# Tuning a nanobody against the PH domain of phospholipase C delta-1

The target is the pleckstrin homology (PH) domain of rat phospholipase C delta-1, a module known for recognizing phosphoinositide lipids in membranes.

Target sequence: ALLKGSQLLKVKSSSWRRERFYKLQEDCKTIWQESRKVMRSPESQLFSIEDIQEVRMGHRTEGLEKFARDIPEDRCFSIVFKDQRNTLDLIAPSPADAQHWVQGLRKIIH

The binder is a 113-residue nanobody, numbered sequentially along its chain and not by an antibody scheme.

Starting binder: DVQLQASGGGSVQAGGSLRLSCVASQNISSIFIMGWYRQVPGSQRERVALILGDSPDYAGSVEGRFTISRDNAKNSIYLQMNNLKPEDSAVYYCRAFKSRDYWGQGTQVTVSS

Folding the sequences together gives this model.
Amino acid sequence: ALLKGSQLLKVKSSSWRRERFYKLQEDCKTIWQESRKVMRSPESQLFSIEDIQEVRMGHRTEGLEKFARDIPEDRCFSIVFKDQRNTLDLIAPSPADAQHWVQGLRKIIH
Amino acid sequence: DVQLQASGGGSVQAGGSLRLSCVASQNISSIFIMGWYRQVPGSQRERVALILGDSPDYAGSVEGRFTISRDNAKNSIYLQMNNLKPEDSAVYYCRAFKSRDYWGQGTQVTVSS
């Protein structure tokens, strides 16, 4: 499921939401994120699973609590990074997609 | 920008049915989340039903009585409202949850006892 990728809705505010394609790479160590910026290198469209501290299901970040409160929790999840970068707040198109991402990433992290 | 046009409201006796329609100005297959909200004067809008891809979600007060559906060919979503109660009386708004929020103009539903 994660190797096929999913269209997920990235949420930053009530007026900034972008549908992005996310795909676990075949090395099972990096995730590719679609970027609309022309000057981005291919490396900037990847992030390492090693950088992930945890994955949270539901409205478990300030961003999702403020900007996705009325979206069902079973479709919402966040990726929390070990460094100081912002959490990645995401909405999946189905509960099954959200569950696949959360459980799959938790397995790989550990 | 997405423009949404809601219709299908009206007056009906308790126990009756109505079907609301919402037509979008663009292909709804590209709209991540759509849904129906309702509002009575003096209150905030409340969620009634959402549809995300193939997965609907309902407020508890309407589950089992209301059905949301999507017809991509007609660029429309619908709300089938059965066994209507006086407390269902409200202005019903459709919403597209995309890059930003887009709202329809609303359609009045009035249920008399």

The site on the target combines a hydrophobic patch, formed by L8, L9, I71, I91, A92 and P93, with more polar surroundings. These include the stretch from S14 to E19, the loop carrying D70 and P72, and the helical residue R75.

All structures and binding changes here are computed, not measured. Each design is compared with its parent, the best design up to that point.

## The hydrophobic patch

F32L+F97N in the binder is expected to lower affinity for the target sharply. In the parent, F32 of CDR1 rests against the target's L8, L9, E19, I91, A92 and P93, while F97 of CDR3 covers L9, R17, I71 and I91. With one ring traded for a smaller side chain and the other for a polar one, the binder has no reliable modelled placement. Lost hydrophobic coverage is a likely cause, though neither substitution can be singled out.

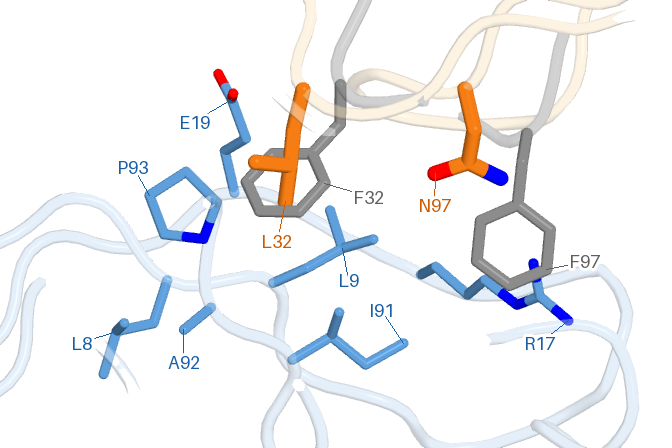
F32L+F97N near target L9, R17, I91 and P93, with old side chains in gray, new ones in orange and target residues in blue. Only one of the repeated predictions is pictured each time, with dashes for its possible hydrogen bonds; a bond that most other predictions lack is treated as absent in the text.

In this binder, L52I boosts predicted binding. The CDR2 leucine touches the target's R75 and P93; isoleucine keeps both and adds P72, perhaps because branching nearer the backbone suits this surface. Elsewhere, binder I33 reaches target I91 and binder R47 gains a hydrogen bond to the backbone of target D70, although binder S99 loses its backbone bond with target R17. L52I is carried forward in the new parent.

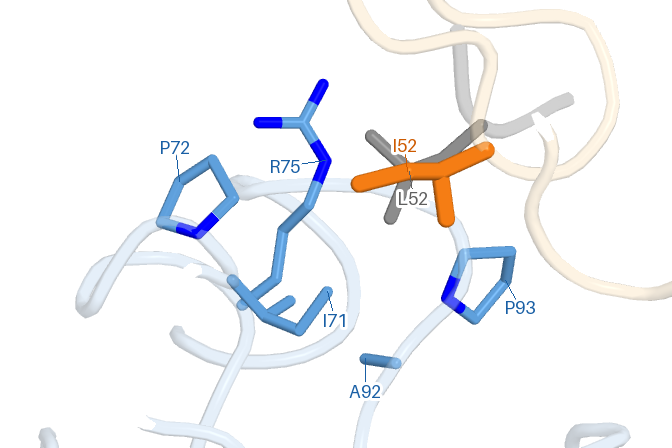
L52I beside target P72, R75 and P93.

Due to I33D, the predicted interaction is severely undermined. Binder I33 lies against the target's I71 and I91, and the aspartate variant cannot be placed with confidence. Burying a carboxylate against isoleucines would strip away its water with no compensating partner, which probably explains the loss.

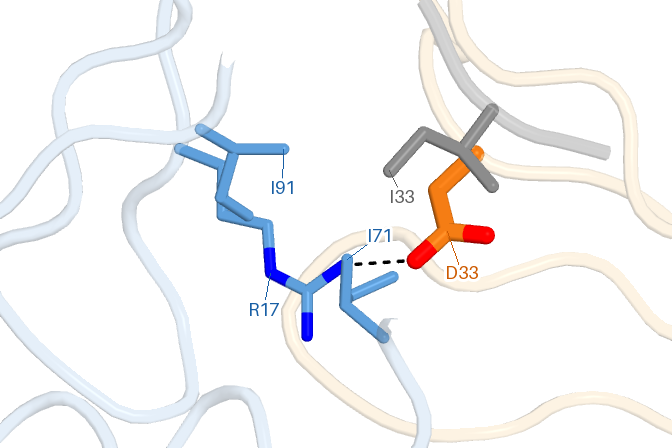
I33D near target R17, I71 and I91.

I52P+F97G renders the binder far less sticky toward the target in the model. No dependable complex emerges to replace the contacts of I52 with target P72, R75 and P93, or those of F97 with the patch. Glycine removes the ring entirely and proline constrains the backbone, so either could be responsible.

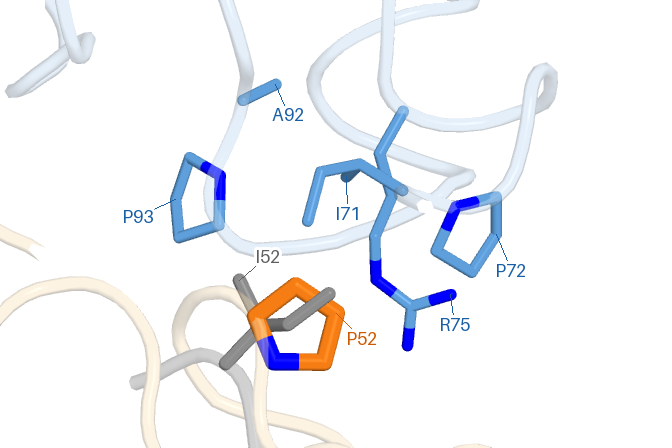
I52P, laid onto the parent's pose, near target P72, R75 and P93.

## CDR3 charges and the CDR1 contact

With R95Y in place, the binder is predicted to underperform the parent by a wide margin. Binder R95 forms a salt bridge with target D70 but also sits near the like charge of target R17. Tyrosine would remove both the attraction and the repulsion, and it leaves the binding mode unresolved. The salt bridge seems worth more than the repulsion costs, though the ring may also fit poorly.

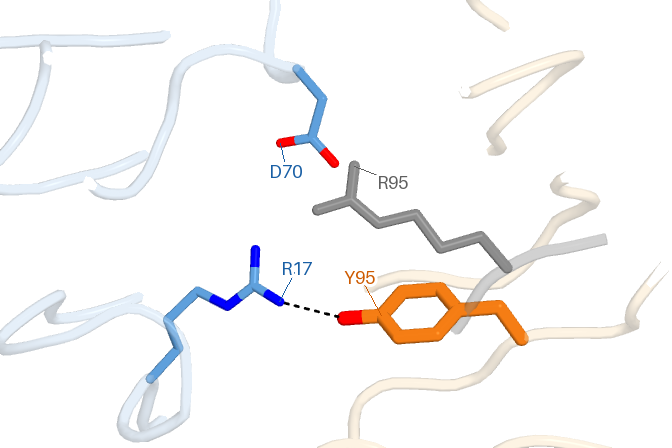
R95Y near target R17 and D70.

For this binder, F32R greatly hinders predicted binding. In the current parent, F32 contacts the target's L9, E19, I91, A92 and P93. Arginine might in principle pair with E19, but no convincing arrangement is found. The other neighbors are nonpolar and presumably suit a phenyl ring much better than a charge.

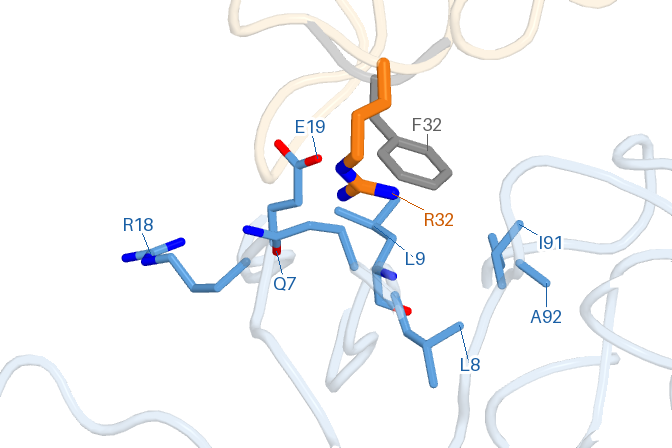
F32R, laid onto the parent's pose, near target L9, E19, I91 and A92.

R100T+D101V is expected to weaken affinity considerably. Binder R100 leans on target S15 and hydrogen-bonds through its backbone to target R17, while D101 makes a salt bridge with that same arginine. The variant has no trustworthy pose. Valine cannot supply the negative charge, but this design does not separate its effect from the threonine's.

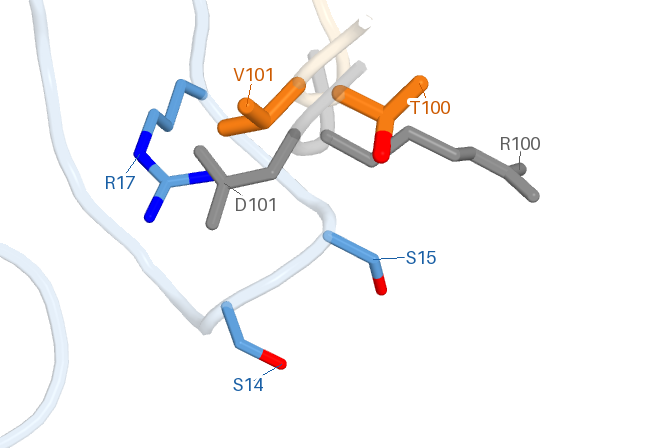
R100T+D101V near target S14, S15 and R17.

F32R+D57T strongly reduces modelled binding. Besides replacing the ring on the patch, it removes a CDR2 aspartate that touches target P72 and, in this parent, forms a salt bridge with target R75. Again the binder's placement is uncertain. Since F32R does comparable damage alone, little can be learned about D57T.

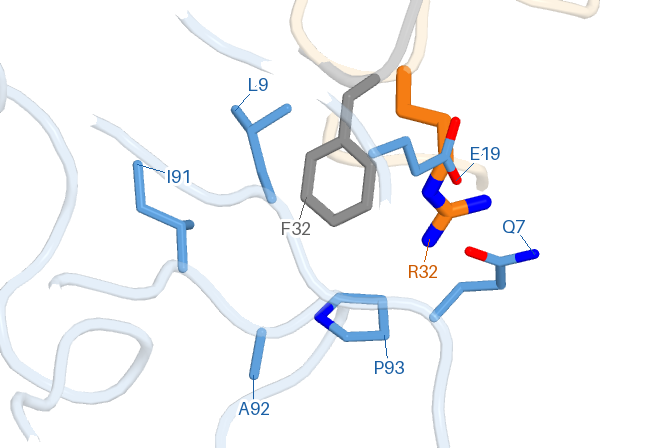
F32R, laid onto the parent's pose, near target L9, E19, I91 and P93.

## The CDR2 and CDR3 edges

Due to D57E+R100I, the predicted interaction is weakened. Glutamate preserves the aspartate's contact with target P72 and its salt bridge with R75. Isoleucine still touches target S15, but the backbone hydrogen bond from position 100 to target R17 disappears. That suggests a small shift in CDR3, although a cost from the longer glutamate cannot be excluded.

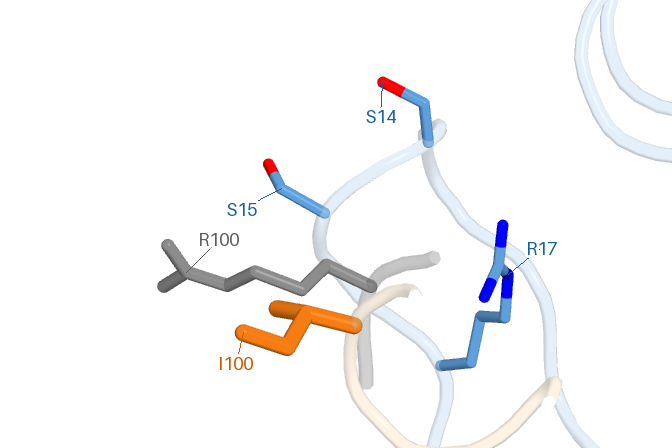
R100I near target S14, S15 and R17.

P56T+S99E makes the binder much stickier toward the target, according to the prediction. Binder P56 only grazes target R75, whereas T56 hydrogen-bonds to it through the backbone. In CDR3, S99 has a backbone-to-backbone bond with target W16; E99 keeps it and pairs with the backbone of R17 as well. Binder S55 also gains a hydrogen bond to the backbone of target P93.

Each new bond involves the main chain, which suggests that the loops are better seated. Glutamate may also suit the arginine-rich surroundings, but it makes no salt bridge, and the credit cannot be divided between the substitutions. Both join L52I in the new parent.

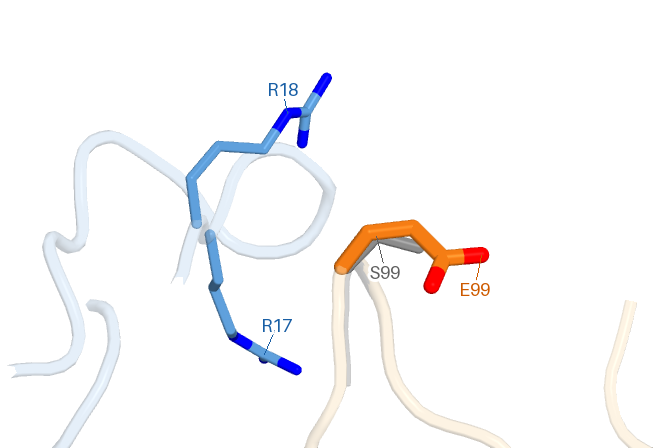
S99E beside target R17 and R18.

With G53F+R100H in place, the binder is expected to fall far short of the parent. Binder G53 hardly reaches target P93, and phenylalanine makes fuller contact there. However, binder F32 loses contact with target L8, I91 and A92, while H100 keeps S15 but lacks the backbone bond to R17. The added ring may push CDR1 off the patch, though either substitution could contribute.

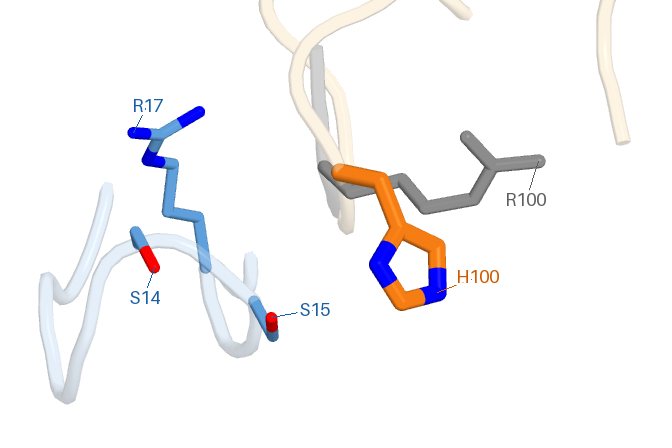
R100H near target S14, S15 and R17.

## Around target D70 and the patch

R95F is predicted to be a major hindrance to binding. The salt bridge with target D70 goes, and phenylalanine merely brushes I71. Binder Y37 also loses its hydrogen bond to D70, F32 loses target L8, and E99 loses its backbone bond with target R17. Together with R95Y, this suggests that pairing with D70 helps position the wider interface, a job neither ring can do.

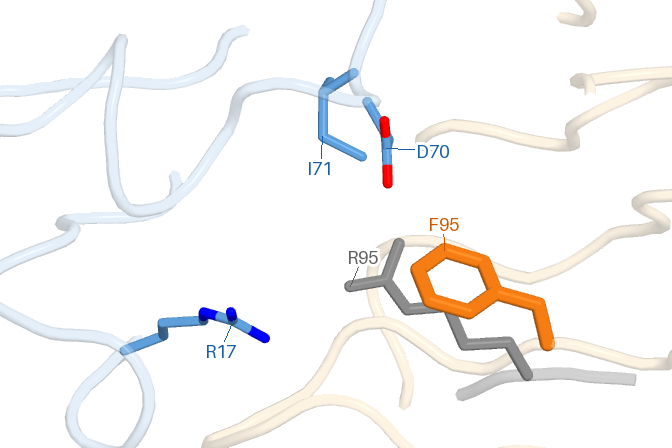
R95F near target R17, D70 and I71.

F32Y is expected to lower affinity steeply. It adds only a hydroxyl to the ring that covers the target's L8, L9, E19, I91, A92 and P93, yet the model no longer settles on a complex. The contacts do not show why. The spot may lack room for the hydroxyl or a suitably placed partner for it.

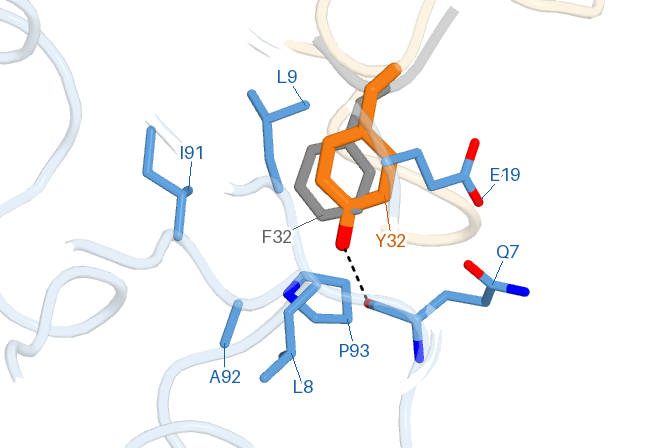
F32Y near target L8, L9, E19, I91 and P93.

## Beside target R17 and R75

In this binder, S55D+D101Q greatly reduces predicted binding. Binder S55 hydrogen-bonds to target R75 and the backbone of P93 and touches S94, while D101 pairs with target R17. No credible pose remains. Aspartate cannot donate a hydrogen bond to a backbone carbonyl as serine can, and glutamine cannot form a salt bridge, so both are plausible causes.

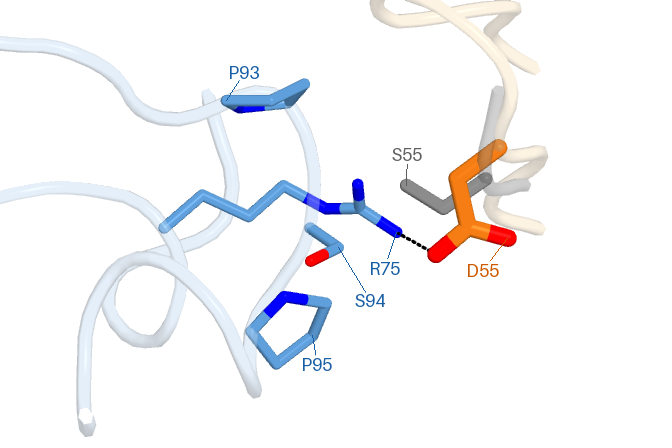
S55D near target R75, P93, S94 and P95.

Due to D101L, the modelled interaction is badly undermined. The salt bridge with target R17 is no longer possible, and the binder's position becomes uncertain. This design isolates position 101 and agrees with the paired valine and glutamine variants: R17 appears to need a negative partner, perhaps especially with binder R95 so close.

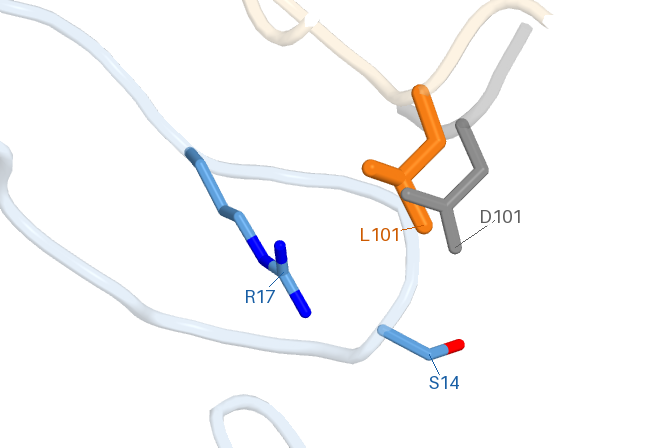
D101L near target S14 and R17.

I52Y is predicted to leave the binder far less sticky toward the target. Isoleucine nestles against the target's P72, R75 and P93, whereas tyrosine yields no well-defined complex. A space that accepts leucine and prefers isoleucine is probably too tight for a large ring with a polar tip.

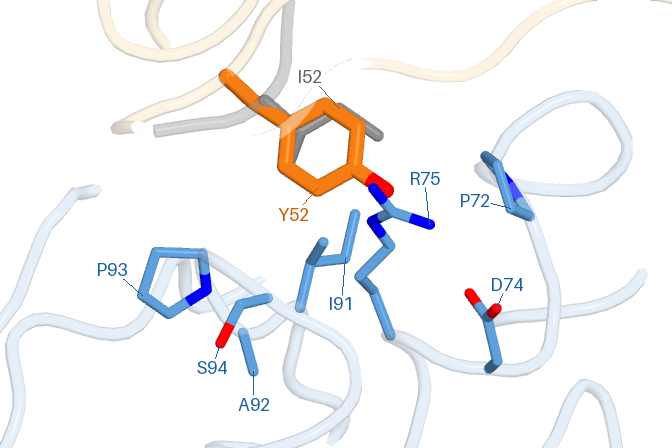
I52Y, laid onto the parent's pose, near target P72, R75, I91 and P93.

## What this target wants

The best design overall carries L52I+P56T+S99E. It has a confidently modelled interface and is predicted to bind far better than the starting nanobody.

Final binder: DVQLQASGGGSVQAGGSLRLSCVASQNISSIFIMGWYRQVPGSQRERVALIIGDSTDYAGSVEGRFTISRDNAKNSIYLQMNNLKPEDSAVYYCRAFKERDYWGQGTQVTVSS

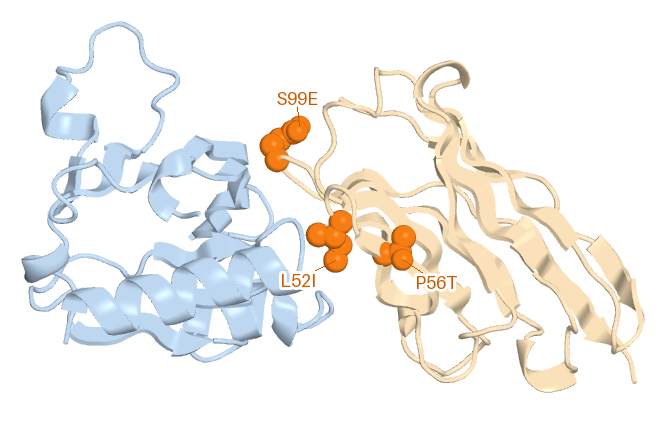
The final complex, with the target in pale blue, the binder in pale orange and side chains that differ from the start as orange spheres.

The predictions favor closely fitted nonpolar side chains over the target's hydrophobic patch: phenylalanine at binder position 32, and isoleucine at 33 and 52. F97 covers the patch too and looks worth keeping, although it is only ever changed alongside another residue.

Around that core, they favor complementary charges, with binder R95 facing target D70 and binder D101 facing target R17. The framework residues Y37 and R47 add hydrogen bonds to D70. At the edges, the preferred combination has S55 and T56 bonding to target R75, E99 pairing with the backbone of target W16 and R17, and R100 retained, since every design that replaces it, always with a second substitution, scores below its parent.

What the predictions disfavor is charge or even an extra hydroxyl on the patch, a bulky ring at position 52, and neutral replacements for R95 or D101. Extra bulk at position 53 also deserves caution, because a new contact may come at the expense of the fit around F32.